# Shaping a minibinder for a plasmid stabilization protein

The starting design was a 68-residue minibinder that laid two helices across the strands and loops of a plasmid stabilization system protein from Gammaproteobacteria. All structures and outcomes here were computed, not measured.

Target: MILWEKDALEDRKRLYEFLYEFNPIAADKTDDLLVEKIKLLIEQPNMGAMKPNQKGRMLIIPDVSLLVLYHLDQANIKILRILHMKQKFPE

Starting binder: SEAQKAYNQALKKFGEQVAERVAEGKKEGKMTKEDEEFVELLLDFLEDQEEEEGNEVAKEIIKKLKKQ

Backbone model:
């Protein structure tokens, strides 16, 4: 059901490592929330969705300032990228 | 609902922080290509939220981002 593209897994790893340098607890909490919100897509694939020019959908997780790019492919939800602004994350 | 209210509050705070960072980055000439891509994607999402759901928070954030 949820499929992770290589780029998305690498994005997730880099985000975790970036946050861990500043606050290991926040890094764990952010990753847990990211996974939790992505799992909600199983029940509501259109949640937070847009009609983007990029043939996909976006989930915004404002609590941790993340954008998740994903694509619906039949019964699969493909996580394409995890995006954030590199500077400070709000807490 | 409570969930929608919490989402809108978080969205507003997030959008204001992004707008401040964009303004600061443009003032100092330090907007990266990745920063510009992030802003473009955020604007696409917010325009959909304003158009499809009439979200007033999204409308305000769009104004701030485009003013920069």
């Amino acid at each position: 059901m949820i499929l992770w593209e290589k780029d998305a897994l690498e994005d997730r790893k880099r985000l975790y490592e970036f946050l861990y340098e500043f606050n290991p607890i926040a890094a764990d909490k952010t990753d847990d929330l990211l996974v939790e919100k992505i799992k909600l897509l199983i029940e509501q694939p259109n949640m937070g969705a847009m009609k983007p020019n990029q043939k996909g959908r976006m989930l915004i997780i404002p609590d941790v300032s993340l954008l998740v790019l994903y694509h619906l492919d039949q019964a699969n939800i493909k996580i394409l990228r995890i995006l954030h602004m590199k500077q400070k994350f709000p807490e | 609902s409570e969930a929608q209210k919490a989402y809108n509050q978080a969205l507003k705070k997030f959008g204001e922080q992004v707008a401040e960072r964009v303004a600061e980055g443009k003032k100092e000439g330090k907007m990266t290509k990745e920063d510009e891509e992030f802003v473009e994607l955020l604007l696409d999402f917010l325009e959909d939220q304003e158009e499809e759901e009439g979200n007033e928070v999204a409308k305000e954030i769009i104004k701030k981002l485009k003013k920069q």

On the binder's first helix, Ala10 and Phe14 met target Pro62, with Phe14 also covering target Ile60 and Ser65. The second helix set Phe38 against target Leu67, Leu83, His84 and Met85, and both Leu41 and Phe45 against target Met58.

## The second helix and its neighbors

The first mutant changed leucine 41 and aspartate 44 to tryptophan. What this did, basically, was leave predicted binding as it was. Trp41 spread from target Met58 to Lys55, Leu69 and Leu83, and Trp44 reached target Lys51. The wider coverage brought no evident benefit, so the starting sequence remained the working design, the base for further mutations.

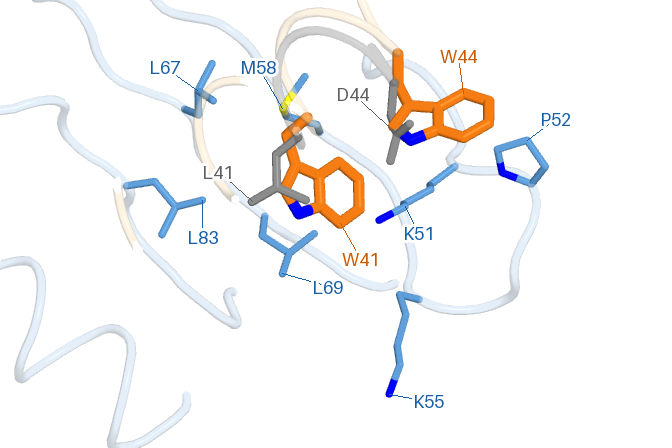
Leucine 41 and aspartate 44 to tryptophan, with old side chains gray, new ones orange, and target residues including Lys51, Met58 and Leu69 blue. Each close-up shows one of several predicted models, with close polar atoms joined by dashes; the text follows the consensus of the predictions, so the two can differ.

Next came phenylalanine 14 to methionine, aspartate 35 to asparagine, leucine 42 to phenylalanine and aspartate 44 to serine. The computed verdict was stabilizing for binding, and all four were kept. In a shifted pose, Met14 retained its predecessor's partners, Asn35 hydrogen-bonded to the backbone of target Lys86, and Phe42 settled on target Leu67. Ser44 had no stable partner, while binder Lys13 gained a salt bridge to target Asp63. No single mutation could be credited.

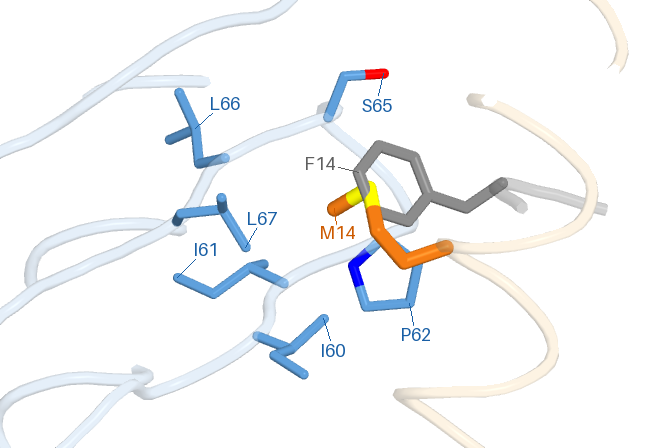
Phenylalanine 14 to methionine, beside target Ile60, Pro62 and Ser65.

With valine 39 to isoleucine and phenylalanine 42 to methionine, predicted affinity fell far below the working design's. Val39 had rested on target Met85 and Phe42 on target Leu67. Both replacements were still hydrophobic, so shape may have mattered, but the mutant could not be placed reliably on the target.

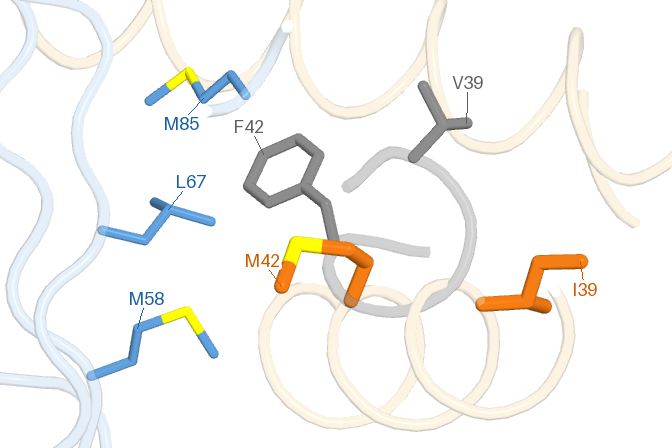
Phenylalanine 42 to methionine and valine 39 to isoleucine, with target Met58, Leu67 and Met85.

The mutant carrying phenylalanine 38 to valine and glutamate 52 to glutamine behaved as a compromised binder in the prediction. It too lacked a dependable pose. Valine was probably too short to span the ring's patch on target Leu67, Leu83, His84 and Met85, although binder Glu52 had also touched target Pro52.

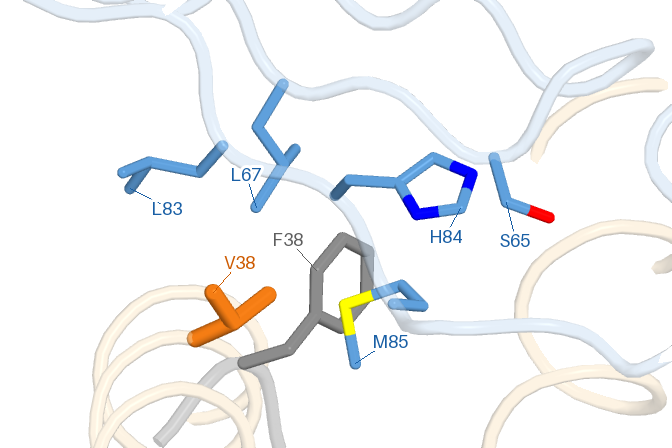
Phenylalanine 38 to valine, with target Leu67, Leu83, His84 and Met85.

Changing glutamate 34 to aspartate and aspartate 48 to methionine was predicted to benefit binding, and both entered the working design. Position 48 traded a salt bridge with target Lys51 for packing on target Ala49 and Met50, plausible company for a flexible nonpolar chain. Position 34 went from grazing target Lys86 to having no regular partner.

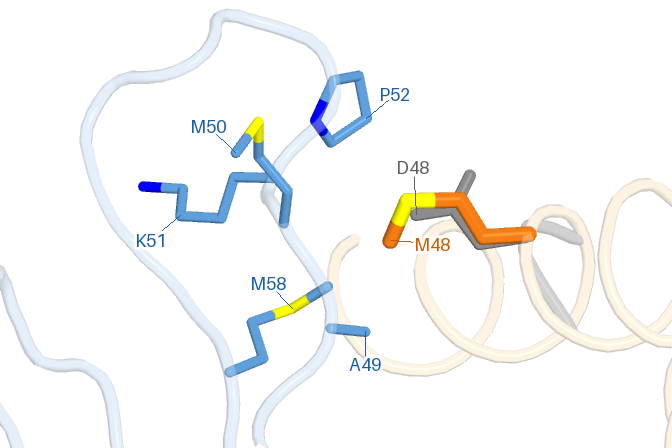
Aspartate 48 to methionine near target Ala49, Met50 and Lys51, with the old binder laid onto the new pose.

In the mutant with leucine 41 to isoleucine, serine 44 to tryptophan and methionine 48 to phenylalanine, modelled recognition of the target was poorer. Ile41 added target Leu67, position 44 moved from target Pro52 to Lys51, and Phe48 kept target Ala49 but lost Met50. Bulky rings may have fitted this loop less well.

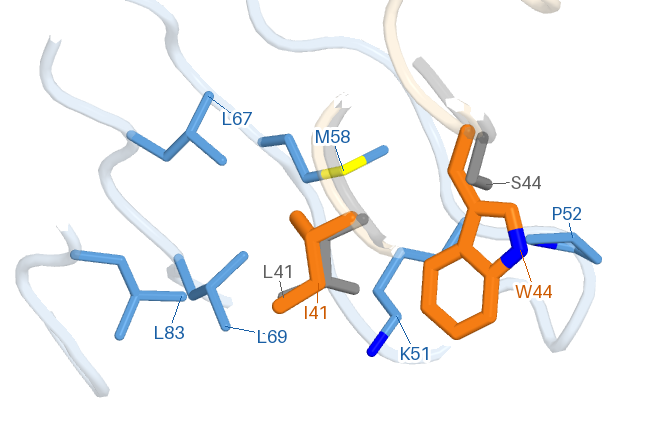
Leucine 41 to isoleucine and serine 44 to tryptophan, near target Lys51, Pro52, Met58 and Leu67.

## The loops around the strands

Tyrosine 7 to arginine, alanine 10 to glycine, glutamate 28 to aspartate and phenylalanine 38 to tyrosine came together. Their net effect was to reduce predicted binding. Tyr38 added a hydrogen bond to the backbone of target Ser65, but positions 7 and 10 largely let go of target Pro62, and the shorter Asp28 lost the salt bridge to target Lys88. Glycine may also have loosened the helix.

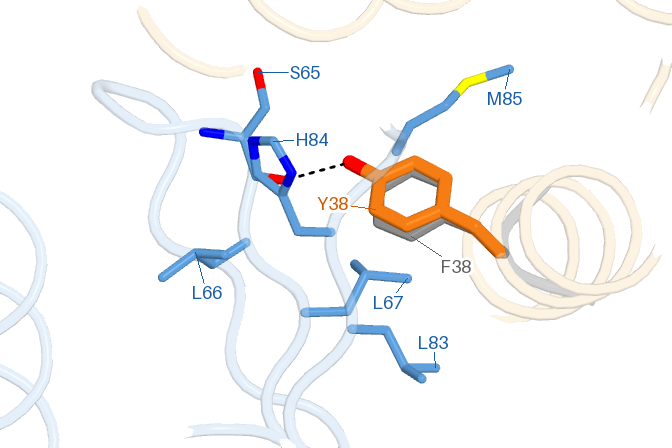
Phenylalanine 38 to tyrosine, among target Ser65, Leu67, Leu83 and Met85.

For methionine 48 to aspartate with glutamine 49 to methionine, the prediction was a more stable complex, and the pair was carried forward. Asp48 now lay against target Pro52, while Met49 packed on target Ala49, which glutamine had only brushed. Binder Ala10 and Leu11 also gained target Ile60. Restoring aspartate may have been affordable because its neighbor took over the nonpolar contact.

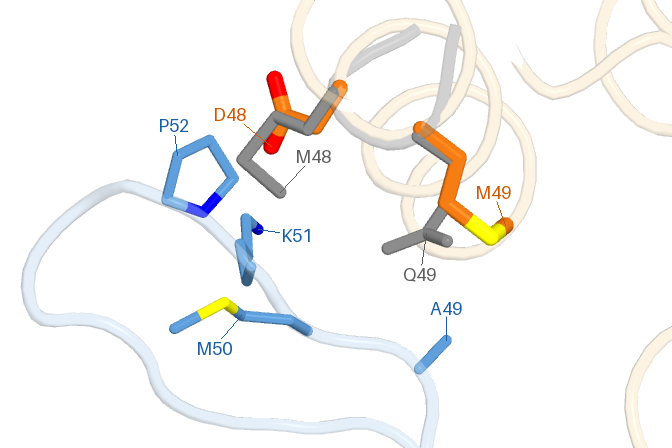
Methionine 48 to aspartate and glutamine 49 to methionine along target Ala49 to Pro52, with the old binder laid onto the new pose.

Glutamine 17 to asparagine plus asparagine 35 to aspartate left computed affinity diminished. Both positions kept their hydrogen bonds, but Asp35 stopped packing on target Lys86, and the salt bridges from binder Glu28 and Asp34 to target Lys88 and Lys86 disappeared. These modest swaps seemed to disturb the polar network around them.

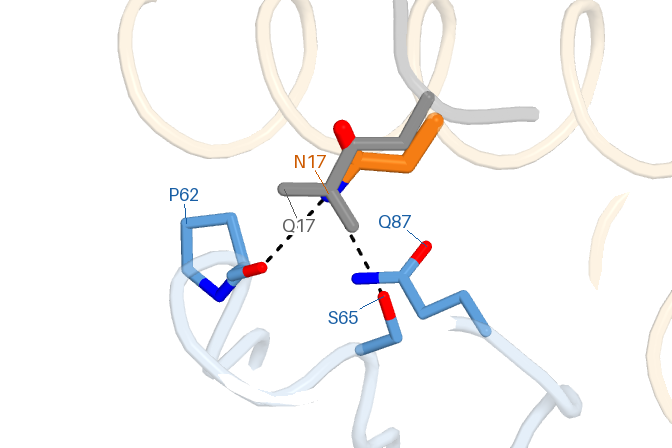
Glutamine 17 to asparagine, near target Pro62, Ser65 and Gln87.

A mutant with valine 18 to methionine and glutamate 28 to alanine was modelled as a much weaker binder. Despite its length, Met18 only skimmed target Met85, where valine had packed, and Ala28 had no charge to offer target Lys88. Binder Met14 and Gln17 also lost their hold on target Pro62, suggesting that the first helix had been unseated.

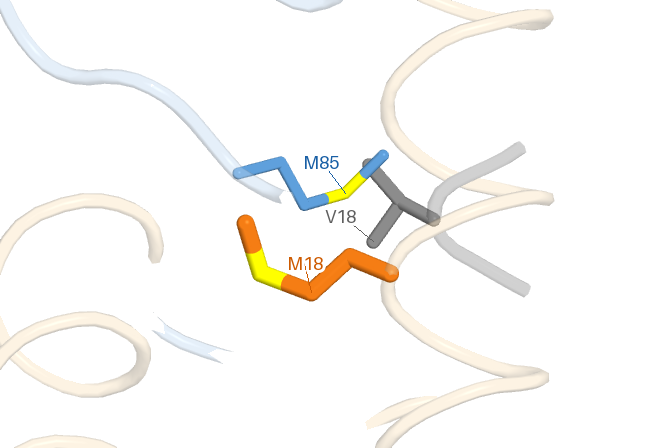
Valine 18 to methionine, beside target Met85.

## The hydrophobic center

Phenylalanine replaced methionine 14 in the next mutant, alongside aspartate 34 to glutamate, leucine 41 to isoleucine and methionine 49 to leucine. Relative to the working design, this was predicted to be highly detrimental to binding. Phe14 added target Leu66, but the others each lost a target partner: Arg14 for Glu34, Met58 for Ile41 and Ala49 for Leu49. Similar chemistry evidently did not ensure similar reach.

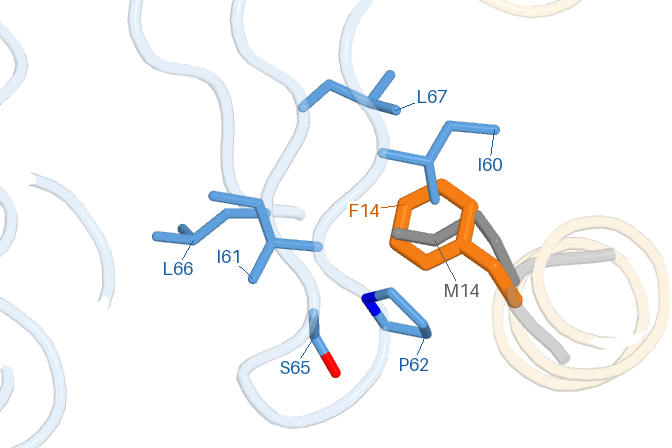
Methionine 14 to phenylalanine, with target Ile60, Pro62, Leu66 and Leu67.

With phenylalanine 45 to valine and methionine 49 to tyrosine, computed recognition of the target was far poorer. Phe45 had stretched across target Met50, Lys51, Gly56, Arg57, Met58 and Leu69, whereas valine reached only the methionines. Tyr49 still met target Ala49, making the missing ring at 45 the likelier cause.

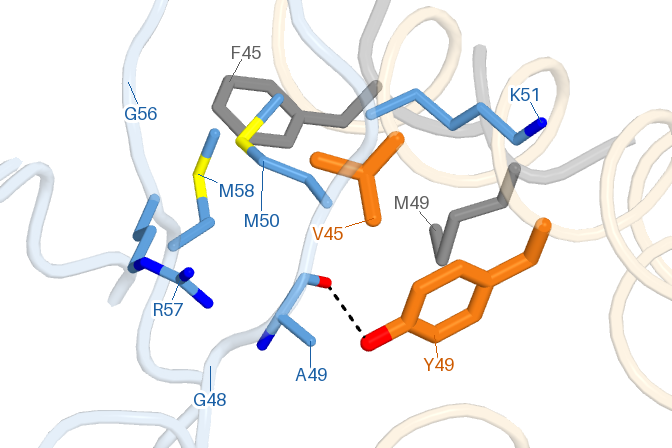
Phenylalanine 45 to valine and methionine 49 to tyrosine, near target Ala49, Met50 and Met58.

Methionine 14 to valine, glutamate 37 to glutamine, phenylalanine 38 to methionine and phenylalanine 45 to serine followed. What they did was cut predicted binding sharply. No trustworthy pose emerged to show why. The mutations did remove two broadly packed rings, shorten the side chain facing target Ile60 and Pro62, and neutralize the partner of target Arg81, any of which could have contributed.

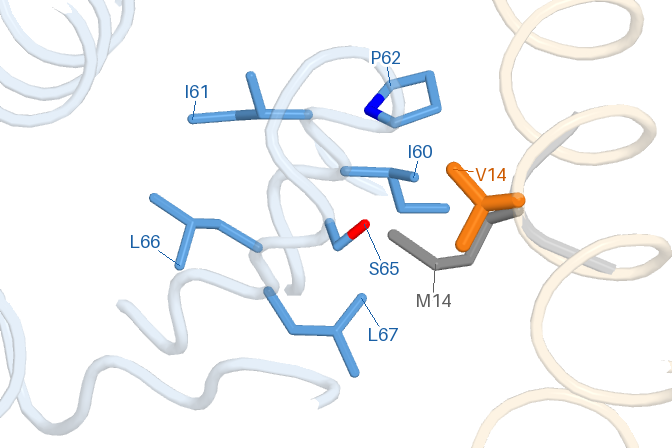
Methionine 14 to valine near target Ile60, Pro62 and Ser65, with the mutant laid onto the earlier design's pose.

On threonine 32 to serine with leucine 41 to threonine, the modelled verdict was stronger binding, and both were adopted. Loop position 32 made no lasting contact before or after. Thr41 kept target Leu83 and exchanged Met58 for Leu69. Binder Phe38 extended to target Ser65 and Leu66, and binder Tyr7 hydrogen-bonded to the backbone of target Met58. Perhaps the smaller residue at 41 let its neighbors settle.

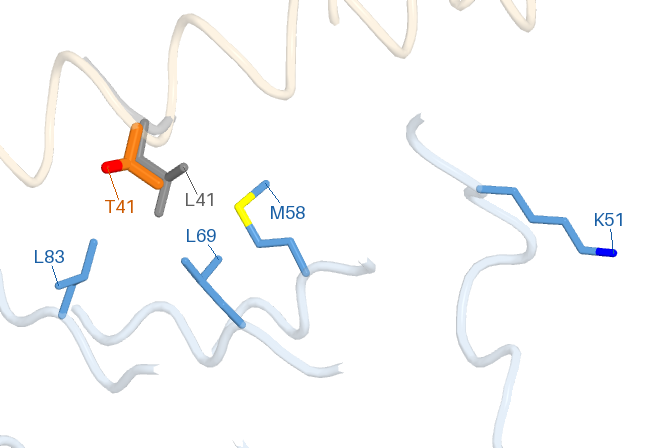
Leucine 41 to threonine, among target Met58, Leu69 and Leu83.

## The first helix and the interface edges

After tyrosine 7 to arginine, glutamine 17 to isoleucine, glutamate 28 to aspartate and aspartate 34 to serine, expected affinity was below the working design's. Arg7 found the backbone of target Asn46 but gave up target Met58 and Ile60. The nonpolar Ile17 could not keep glutamine's hydrogen bonds to target Pro62 and Ser65. Asp28 retained its salt bridge, while Ser34 replaced those to target Arg14 and Lys86 with a hydrogen bond to the lysine.

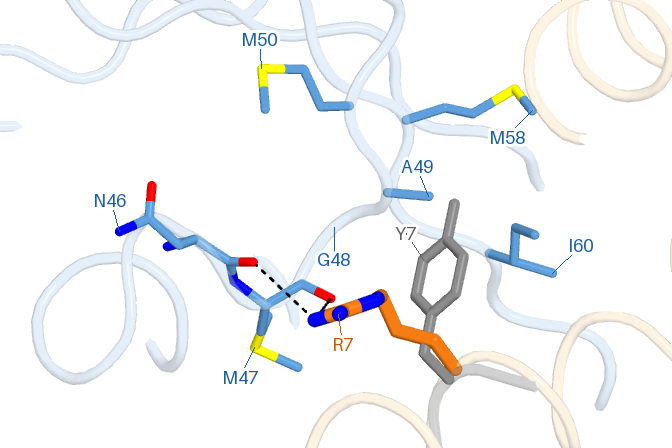
Tyrosine 7 to arginine, near target Asn46, Met47, Met58 and Ile60.

The mutant combining alanine 10 to aspartate, glutamine 17 to lysine and glycine 25 to alanine was computed to be an improved binder and became the working design. The contacts did not explain the gain. Asp10 still sat on target Ile60 and Pro62, Lys17 preserved the hydrogen bonds to target Ser65 and the Pro62 backbone, and Ala25 had no steady partner. Alanine might have helped by favoring a helix more than glycine does.

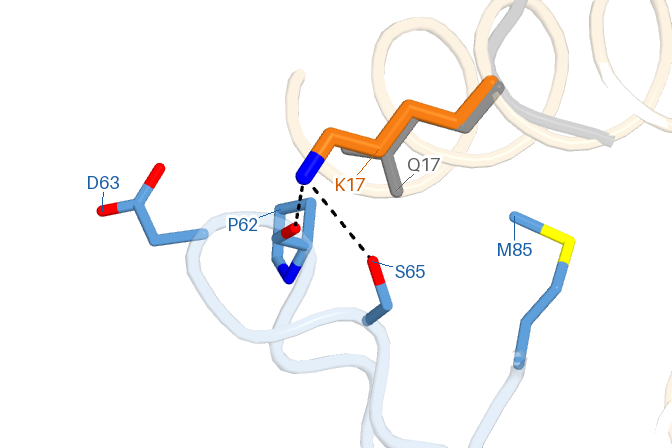
Glutamine 17 to lysine, beside target Pro62, Asp63 and Ser65.

Methionine 14 to leucine with aspartate 34 to glutamate was predicted to be detrimental to binding. Leu14 kept methionine's partners and added target Leu67, but Glu34 lost the salt bridges to target Arg14 and Lys86, and binder Lys17 lost its bond to target Ser65. The longer acid again appeared to fit less well, though it was never tested alone.

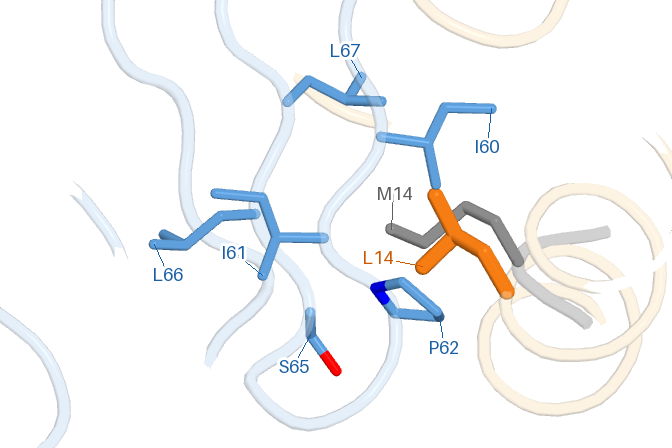
Methionine 14 to leucine, with target Ile60, Pro62, Ser65 and Leu67.

In the mutant with valine 18 to isoleucine, arginine 21 to glycine, and both phenylalanine 45 and glutamate 53 to tryptophan, predicted recognition was much poorer. Ile18 stayed on target Met85, but Gly21 scarcely reached it. Trp45 packed broadly, while Trp53 moved to target Pro52, abandoning target Met50 and a hydrogen bond to the Lys51 backbone. Those losses, or a glycine within the helix, may have outweighed anything the larger ring offered.

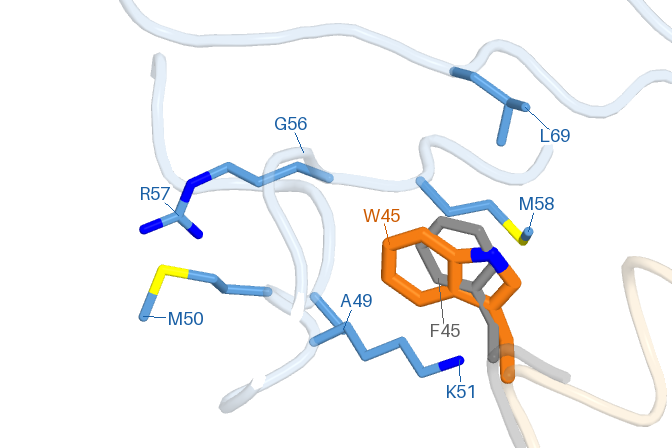
Phenylalanine 45 to tryptophan, among target Met50, Gly56, Met58 and Leu69.

## What the target surface favors

The best design overall was the one that gained Asp10, Lys17 and Ala25, and it was predicted to bind far better than the start. It also carried Met14, Ser32, Asp34, Asn35, Thr41, Phe42, Ser44 and Met49.

Final binder: SEAQKAYNQDLKKMGEKVAERVAEAKKEGKMSKDNEEFVETFLSFLEDMEEEEGNEVAKEIIKKLKKQ

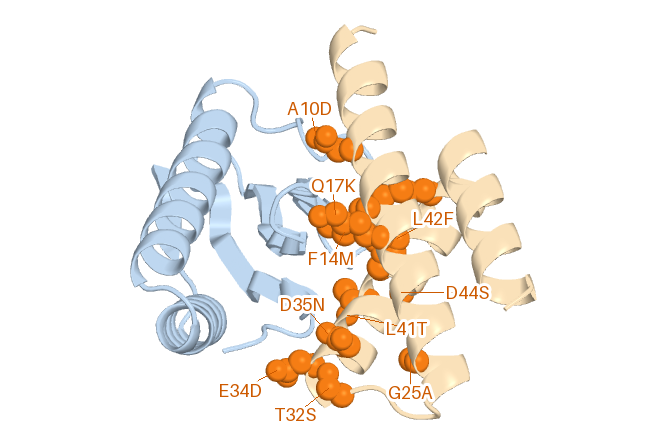
The final complex, with the target pale blue, the binder pale orange, and side chains that differ from the start as orange spheres.

Mutations always came in groups, so preferences at single positions are inferences. The predictions favored an aromatic center on the binder's second helix: Phe38 over target Leu67, Leu83 and Met85, Phe42 on target Met58 and Leu67, and Phe45 across target Gly56 to Met58. A small threonine suited position 41, and methionine suited 49. On the first helix, they favored Tyr7 and Met14 around target Ile60, with Val18 and Arg21 on target Met85.

At the edges, the predictions favored well-placed polar groups: a long hydrogen-bond donor at binder position 17 for target Pro62 and Ser65, aspartate at 34 for target Arg14 and Lys86, asparagine at 35, and glutamate at 37 for target Arg81. They went against mutants that shrank the central rings, put glycine in the first helix, or shortened or removed the acid at 28. No mutant with an added tryptophan improved predicted binding, even when the new ring touched more of the target.